# Mutating a helical minibinder against a ribonucleotide reductase activase

The target was the anaerobic ribonucleoside-triphosphate reductase-activating protein from Bacillota, or possibly one domain of it.

Target sequence: MRLSGIIDESIVDGPGIRMTIFFQGCTHNCYKCHNPETHSFTGGKEYDLEYVDKKLADSPYLDGVTFSGGDPLDNPESALEIAKLVKEKYNLNLWIYTGYTFEEILEKSKNNKIYLDIFSLTDVLVDGPFVNNLRDLSLLYRGSTNQRIIDVKQSLKTNSIVTLNY

Starting binder, 76 residues: MSPRERRRRERNRERFFLALEAIFLSALRRLFAKFEARLRRNRRRGSGGIREDFRRFLKVFPRISRQYLELRNRVR

Backbone model:
């Protein structure tokens, strides 16, 4: 799996202390993106699942794991593989940042079931591209006002977008 | 820039710093609680894990403190 890097403990990528996994590759190319070095699908480094497993095992103080970087959903096979590790082995809270909207991912799932498999393991999705004109420094856990912090399980259950406030 | 815009920007900056401070203090409280719980668990199970838990605690505390200070300084 191709990643840009891992931050063992972060306090800014979701609530509590979280391991942040930066995926390599992104199709969105947002203006003034915070992580432009993660856009190439050939950048970053190749990591195996055992490396991520060891990092999680060595990190006893985590409240959760956050997927960020480029777009984790542009590498859905890698995202699913790590999400299974996070939820099934470590039972940690999972946040995913994506430039897609929740609705776009549901549409993609009609042609590829992997996206619903990922959603079934995801606690929170922060959706939508960063839009520089909508930038707001007072927002917690998102960069621009168009982005939403979505309770994935409740949104699937109710067939409506259920957001969380921070 | 108008005085009204300046006051609004100052209020937003203050709200950001208060939120960041609250996030950091919450993270510290969680860290200390987990560390304490692991110390109690390891006392019951033996000494092998206590030194390792302490070593990892000493790596995490300065790491999250540095993150807080860096973010605080970025906005000022």
């Amino acid at each position: 799996m191709r990643l840009s890097g891992i931050i063992d403990e972060s306090i800014v990528d979701g609530p509590g202390i979280r391991m942040t996994i930066f995926f390599q590759g992104c199709t969105h190319n947002c203006y003034k993106c915070h992580n432009p070095e993660t856009h190439s699908f050939t950048g970053g480094k190749e990591y195996d699942l055992e490396y991520v497993d060891k990092k999680l095992a060595d990190s006893p103080y985590l409240d959760g794991v956050t997927f960020s970087g480029g777009d984790p959903l542009d590498n859905p096979e890698s995202a699913l593989e790590i999400a299974k590790l996070v939820k099934e082995k470590y039972n940690l809270n999972l946040w995913i940042y994506t430039g897609y909207t929740f609705e776009e991912i549901l549409e993609k799932s009609k042609n590829n079931k992997i996206y619903l498999d990922i959603f079934s393991l995801t606690d929170v999705l922060v959706d939508g591209p960063f839009v520089n004109n909508l930038r707001d420094l007072s927002l917690l856990y998102r960069g621009s006002t168009n982005q939403r912090i979505i309770d994935v399980k409740q949104s699937l259950k109710t067939n409506s977008i259920v957001t969380l406030n921070y | 820039m108008s005085p009204r815009e300046r006051r609004r920007r100052e209020r937003n900056r203050e709200r950001f710093f208060l939120a960041l401070e609250a996030i950091f203090l919450s993270a510290l409280r969680r860290l200390f609680a987990k560390f304490e719980a692991r110390l109690r668990r390891n006392r019951r199970r033996g000494s092998g894990g206590i030194r390792e838990d302490f070593r990892r605690f000493l790596k995490v505390f300065p790491r999250i403190s540095r993150q807080y200070l860096e973010l605080r300084n970025r906005v000022r």

The site lay mostly on three loops of the target. One ran from acidic Asp8 and Glu9 past Ile11 to Ile17, another carried Pro60, Tyr61 and Asp63 just beyond helical Asp58, and the third included Leu140. The binder laid two helices across them. Every structure and outcome described here was computed, and none was measured.

Each round mutated the parent, the best design up to that point, beginning with the starting binder.

## Round 1: F16Y, L31V, V60A

Binder Phe16 grazed target Leu137 and Ser138, Leu31 rested on target Ile17 and Tyr61, and Val60 on target Glu9. Predicted binding of the variant was severely impaired, and it was dropped. Val31 lost target Ile17, Ala60 exchanged target Glu9 for Tyr61, and Tyr16 met target Leu137. Shrinking two aliphatic side chains together may have loosened the packing.

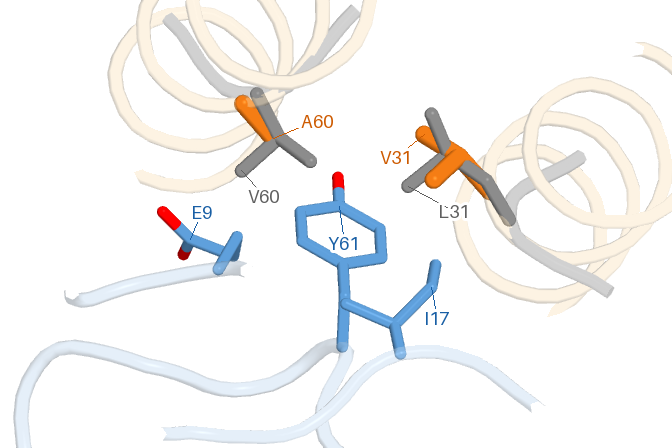
L31V and V60A beside target Glu9, Ile17 and Tyr61, with old side chains gray, new ones orange and target residues blue. Only one of the repeated predictions is pictured each time, with dashes for its possible hydrogen bonds; the text goes by what most predictions agree on, which may be fewer bonds.

## Round 2: R9Y, A19Q, K59R

Binder Ala19 lay against target Leu140, while Arg9 and Lys59 had no steady partner. Modelled recognition of the target improved, and this variant became the parent. Gln19 added a hydrogen bond to the backbone of target Ser138. Arg59 formed salt bridges with target Glu9 and Asp58 and bonded to the latter's backbone. Tyr9 stayed free, but binder Asn12 and Arg15 picked up target Asp136 and Ser138. The added polar contacts probably helped, though no mutation was tested alone.

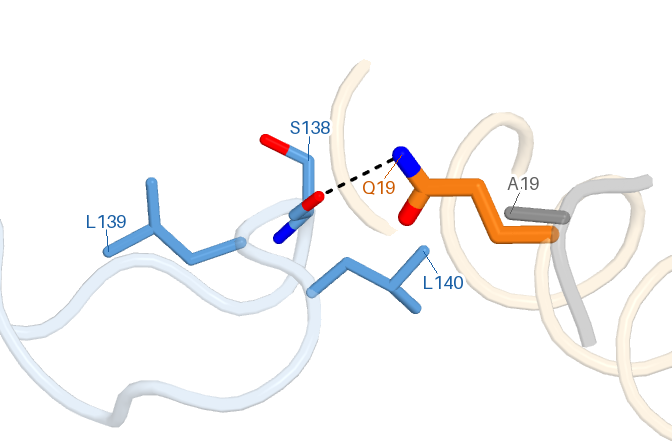
A19Q beside target Ser138, Leu139 and Leu140.

## Round 3: R56H, L58E, Y68Q

Binder Arg56 paired with target Asp58 and covered Pro60 and Tyr61. Binder Leu58 had no regular contact, and Tyr68 brushed target Ile11. Predicted affinity decreased, so the parent stayed. His56 kept target Pro60 and Tyr61 but gave up the salt bridge, and binder Gln67 stopped packing against target Ile11. Either loss could have contributed.

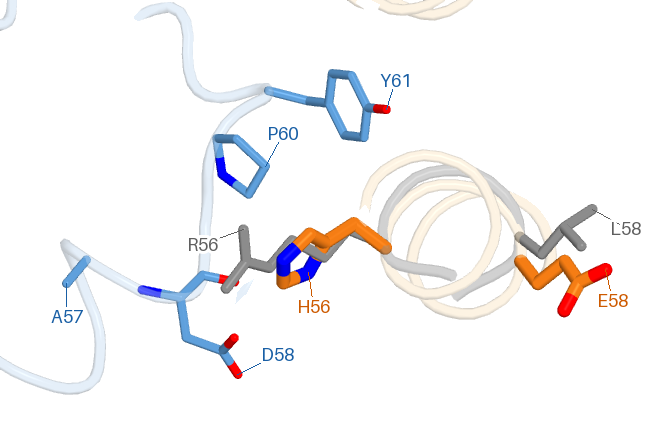
R56H and L58E with target Asp58, Pro60 and Tyr61.

## Round 4: R30Y, F35T

Binder Arg30 touched target Gly16 and paired with Asp63; binder Phe35 sat against target Tyr61. Computed binding was badly impaired. Tyr30 hydrogen-bonded to target Leu62 and Asp63, and Thr35 to target Tyr61, which lost binder Phe57. The new bonds apparently could not repay the lost packing around that tyrosine.

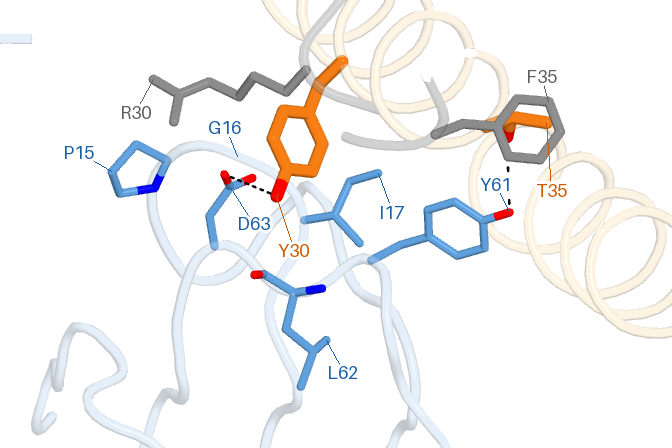
R30Y and F35T near target Ile17, Tyr61, Leu62 and Asp63.

## Round 5: Q19N, K34A, D53E

Binder Gln19 bonded to target Ser138, Lys34 touched target Tyr61 and paired with Asp63, and binder Asp53 made a backbone hydrogen bond to target Tyr61. Predicted recognition about equalled that of the parent, which was kept. Asn19 preserved its bond, and Ala34 and Glu53 still met target Tyr61. The salt bridges from binder positions 34 and 56 disappeared, suggesting that neither was essential.

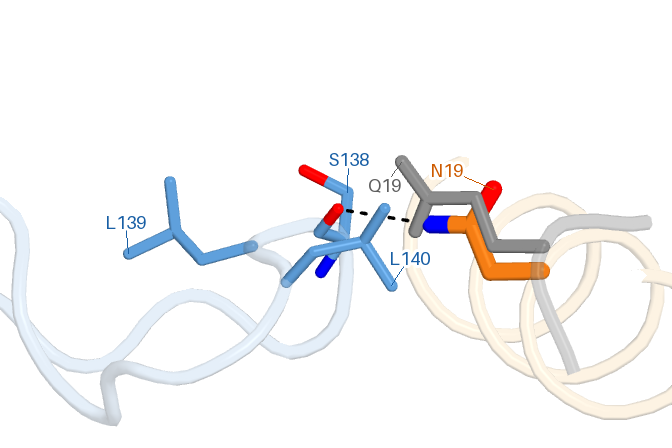
Q19N beside target Ser138, Leu139 and Leu140.

## Round 6: R30D, R55P

Binder Arg30 and Arg55 formed salt bridges with target Asp63 and Asp58, respectively. Expected affinity was roughly maintained, and the parent stayed. Pro55 made no lasting contact, and Asp30 put a like charge beside target Asp63. The contacts do not explain why this repulsion and a proline within a helix were tolerated.

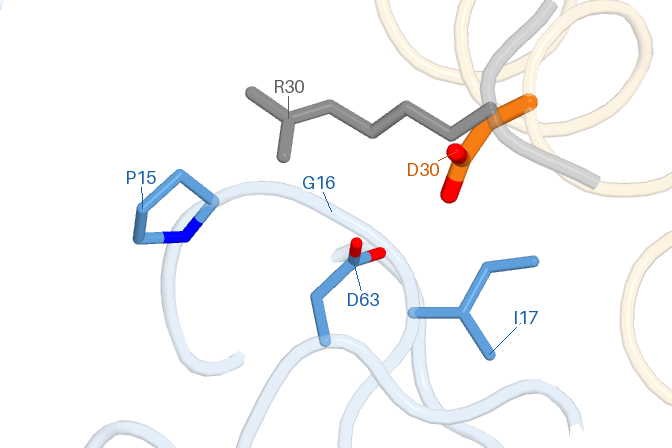
R30D near target Gly16, Ile17 and Asp63.

## Round 7: F35K, R38K, L71I

Binder Phe35 leaned on target Tyr61, Arg38 on target Pro60 and Tyr61, and Leu71 on target Val12. Modelled binding was essentially unchanged, and the mutations were not kept. Both lysines still touched target Tyr61, and Ile71 held target Val12. Lysine's methylene chain could plausibly stand in for the ring at position 35.

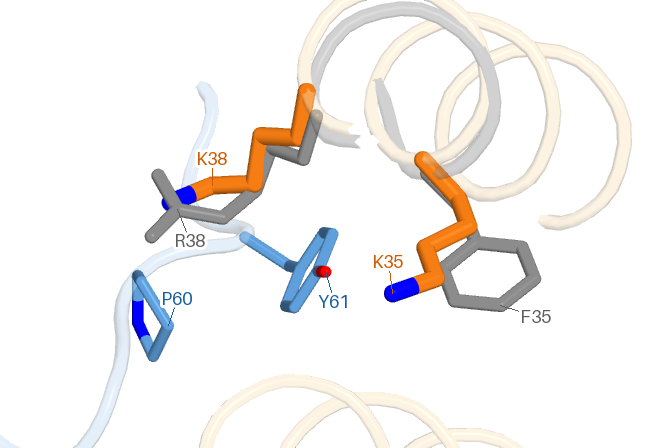
R38K and F35K beside target Pro60 and Tyr61.

## Round 8: R38M, Q67T

Binder Arg38 covered target Pro60 and Tyr61, while Gln67 hydrogen-bonded to the backbone of target Glu9 and Ile11. Predicted recognition was far poorer than the parent's. Met38 retained both partners, but Thr67 only skimmed target Ile11 and Val12. The likelier cause was that threonine was too short to make the amide's backbone bonds.

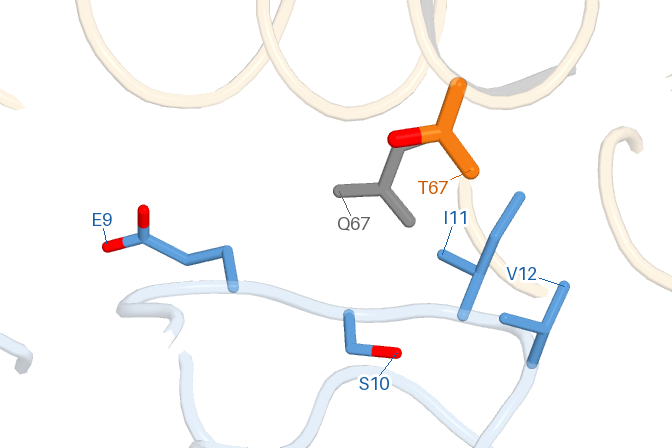
Q67T beside target Glu9, Ser10, Ile11 and Val12.

## Round 9: F16M, L31A

Binder Phe16 rested on target Leu137, and Leu31 spanned target Ile17 and Tyr61. Computed affinity fell relative to the parent. Met16 touched target Leu137 and Ser138, but Ala31 hardly reached either former partner, and binder Asn12 and Arg15 lost their contacts. A gap at position 31 may have been part of the cost.

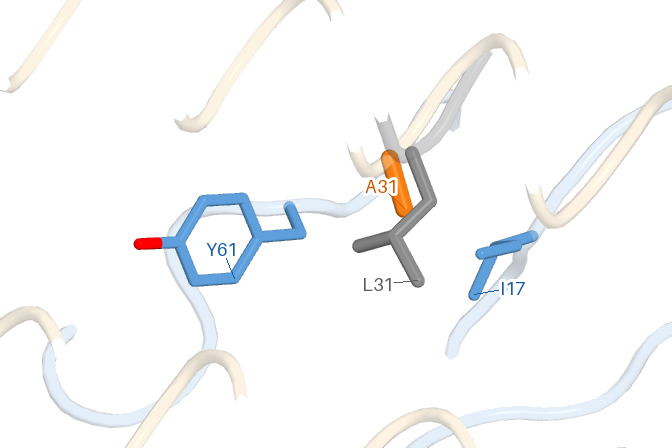
L31A with target Ile17 and Tyr61.

## Round 10: F16E, L31Y

The same binder residues changed again, Phe16 from target Leu137 and Leu31 from target Ile17 and Tyr61. Binding was predicted to be greatly impaired. Tyr31 kept both partners, Glu16 shifted to target Ser138, and binder Asn12 and Arg15 again disengaged. Tyrosine may have been too bulky, or glutamate unwelcome near target Asp136.

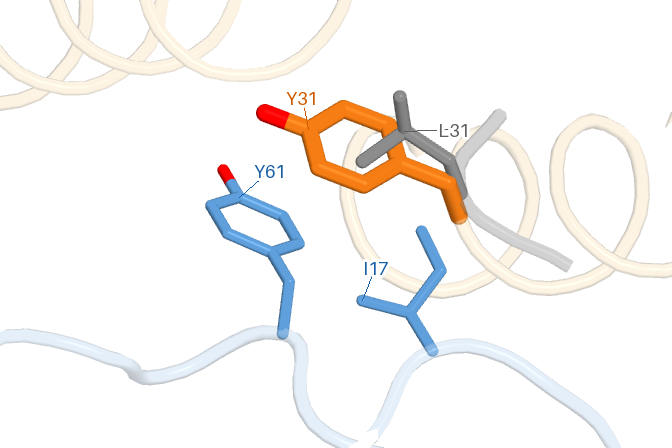
L31Y with target Ile17 and Tyr61.

## Round 11: R8H, F35L

Binder Arg8 had no consistent partner, and Phe35 lay on target Tyr61. Modelled recognition was on a par with the parent, which remained in place. His8 stayed free and Leu35 kept the tyrosine contact, again suggesting that an aliphatic surface sufficed there. Binder Asn12 lost its contacts without evident cost.

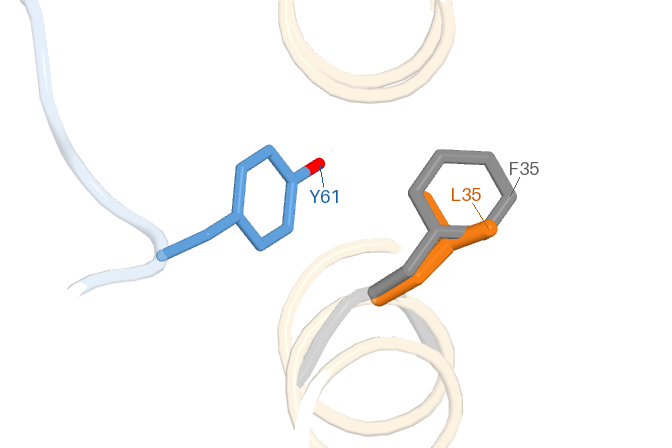
F35L beside target Tyr61.

## Round 12: D53W, I64M

Binder Asp53 made its backbone bond to target Tyr61, and Ile64 sat against target Ile11. Predicted affinity dropped sharply. Trp53 had no stable contact and binder Arg38 left target Pro60, while Met64 still met target Ile11. The large indole may have disturbed the tyrosine's surroundings, although a poorer fit of methionine could not be excluded.

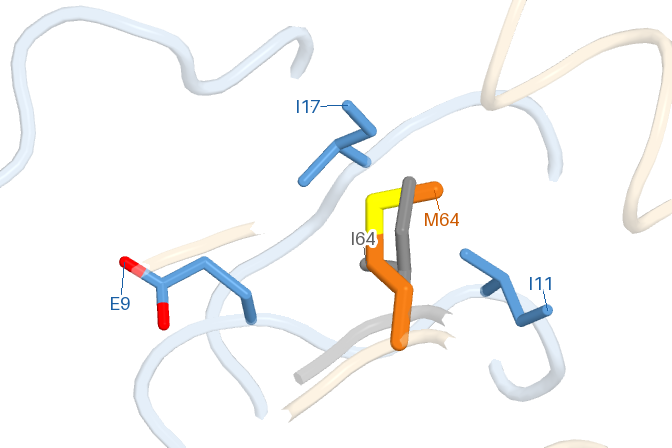
I64M near target Glu9, Ile11 and Ile17.

## Round 13: R38K, V60L

Binder Arg38 touched target Pro60 and Tyr61, and Val60 touched target Glu9. Computed binding was heavily impaired. Lys38 kept its partners and Leu60 added target Tyr61, but binder Ala27 and Leu31 both came off target Ile17. Since R38K had been tolerated in round 7, suspicion fell on the larger Leu60, which may have wedged the surfaces apart.

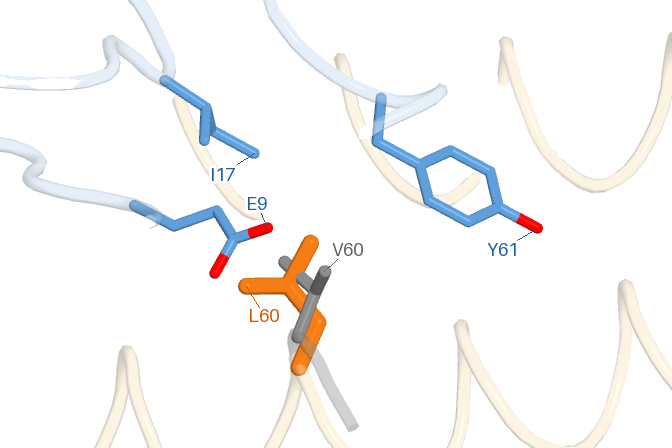
V60L near target Glu9, Ile17 and Tyr61.

## Round 14: R63N, Q67Y, L71G

Binder Arg63 paired with target Asp8 and Glu9, Gln67 bonded to that loop's backbone, and Leu71 covered target Val12. Expected recognition was much poorer than the parent's. Asn63 offered only a hydrogen bond to target Glu9, Tyr67 lay along the loop without bonding to it, and Gly71 lost contact. All three changes probably loosened the hold on this loop.

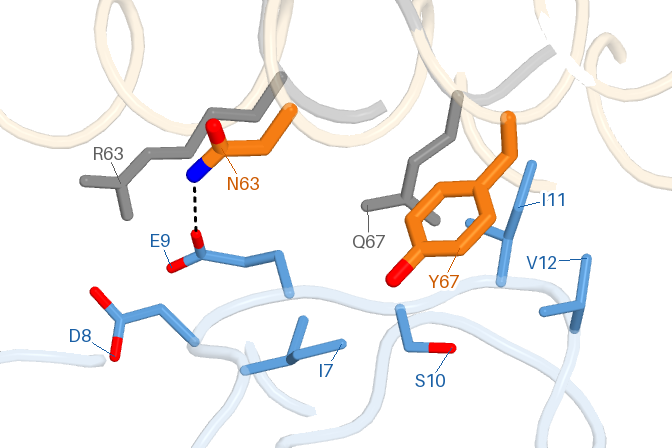
Q67Y and R63N along target Ile7 to Val12.

## Round 15: Q19M, I64D

Binder Gln19 engaged target Ser138 and Leu140, and Ile64 rested on target Ile11. Modelled affinity decreased steeply. The binder could not be placed reliably, so its new contacts were unknown. Burying a carboxylate against isoleucine was a plausible cause, and methionine also lacked glutamine's hydrogen-bonding amide.

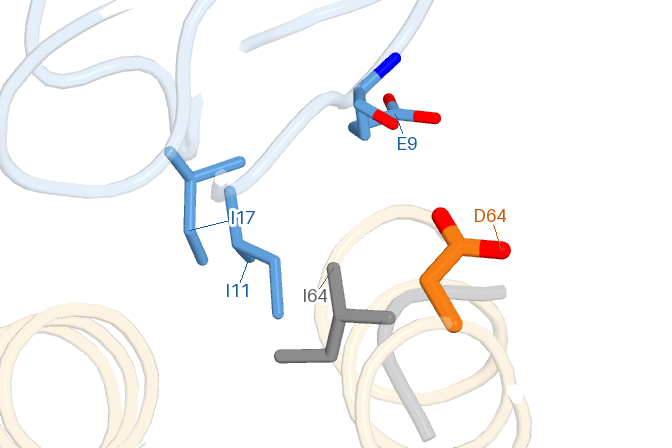
I64D, laid onto the parent's pose, near target Glu9, Ile11 and Ile17.

## Round 16: R30N, L31N, F57K

Binder Arg30 paired with target Asp63, Leu31 met target Ile17 and Tyr61, and Phe57 also met that tyrosine. Predicted binding was drastically impaired, and no trustworthy complex emerged. Position 30 had already tolerated aspartate, so making two hydrophobic residues polar seemed the better explanation.

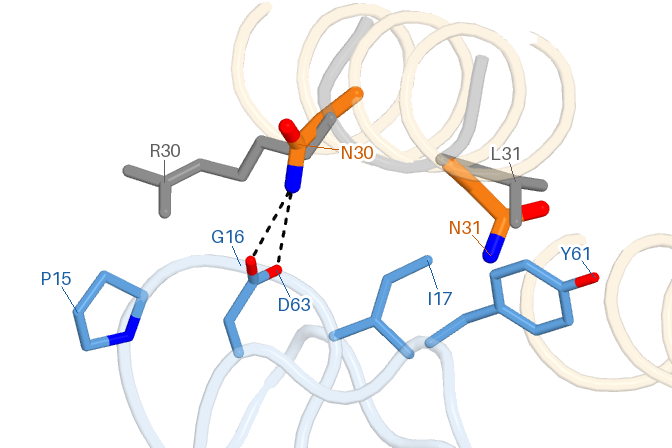
L31N and R30N with target Gly16, Ile17, Tyr61 and Asp63.

## Round 17: N12Y, V60D, R63H

Binder Asn12 bonded to target Asp136, Val60 touched target Glu9, and Arg63 paired with target Asp8 and Glu9. Computed recognition fell far below the parent's. The binder's position was too uncertain for contacts to be read. Adding an acid and removing an arginine opposite those carboxylates may have turned attraction into repulsion.

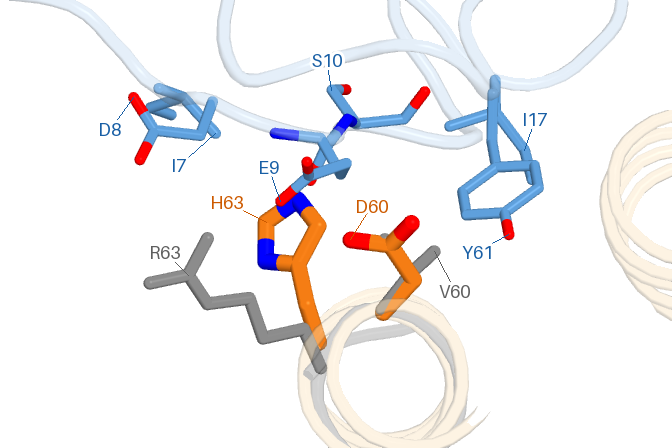
R63H and V60D, laid onto the parent's pose, near target Asp8, Glu9 and Tyr61.

## Round 18: N12Q, R15K

Binder Asn12 bonded to target Asp136 and, like binder Arg15, touched target Ser138. Predicted affinity increased, and the variant replaced the parent. Gln12 kept those contacts and also packed against target Asp136, Lys15 stayed on target Ser138, and binder Leu31 lost target Ile17. The longer amide may have fitted better, but the contacts changed little and neither mutation was isolated.

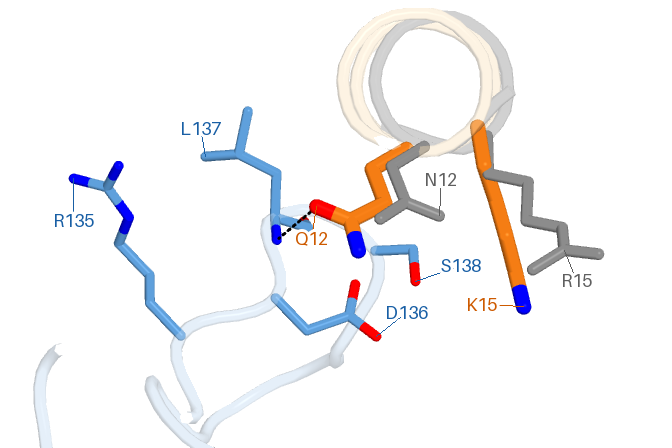
N12Q and R15K beside target Arg135, Asp136, Leu137 and Ser138.

## The resulting design: R9Y, N12Q, R15K, A19Q, K59R

The best design combined the mutations of rounds 2 and 18. It was predicted to bind better than the starting binder, and its interface was modelled with confidence.

Final sequence: MSPRERRRYERQREKFFLQLEAIFLSALRRLFAKFEARLRRNRRRGSGGIREDFRRFLRVFPRISRQYLELRNRVR

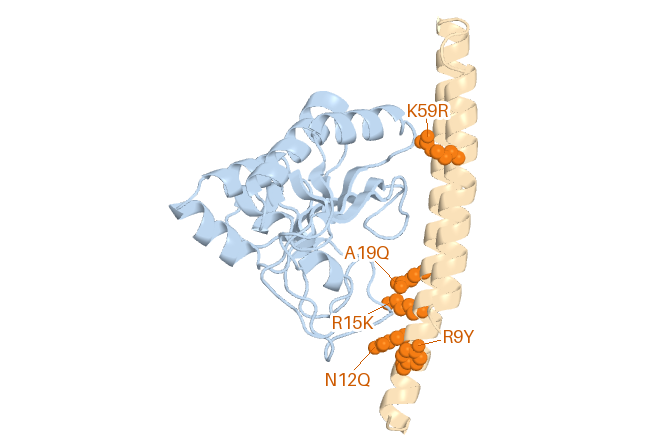
The final complex, with the target pale blue, the binder pale orange and side chains that differ from the start as orange spheres.

## What this target wants from a binder

The predictions favored a closely fitted hydrophobic center: binder Ile23, Phe24, Ala27 and Ile64 against target Ile11, and binder Leu31, Phe35 and Phe57 around target Tyr61. The first three were never varied. Every variant that altered binder Leu31, Val60 or Ile64 fared worse, though always with other mutations present. Position 35 accepted leucine or lysine, both long enough to keep the packing.

Around this center they favored polar side chains with reach. Binder Gln67 and Gln19 offered amides to the target's loop backbones, and binder Gln12 and Lys15 met target Asp136 and Ser138. Arginines at binder positions 56, 59 and 63 complemented target Asp8, Glu9 and Asp58. The salt bridges to target Asp63 each appeared dispensable.

The models argued against acids at binder positions 60 and 64, resizing Leu31 or Val60, replacing Gln67, and stripping hydrophobic cover from target Tyr61. They favored leaving the center intact and extending polar contacts at its rim.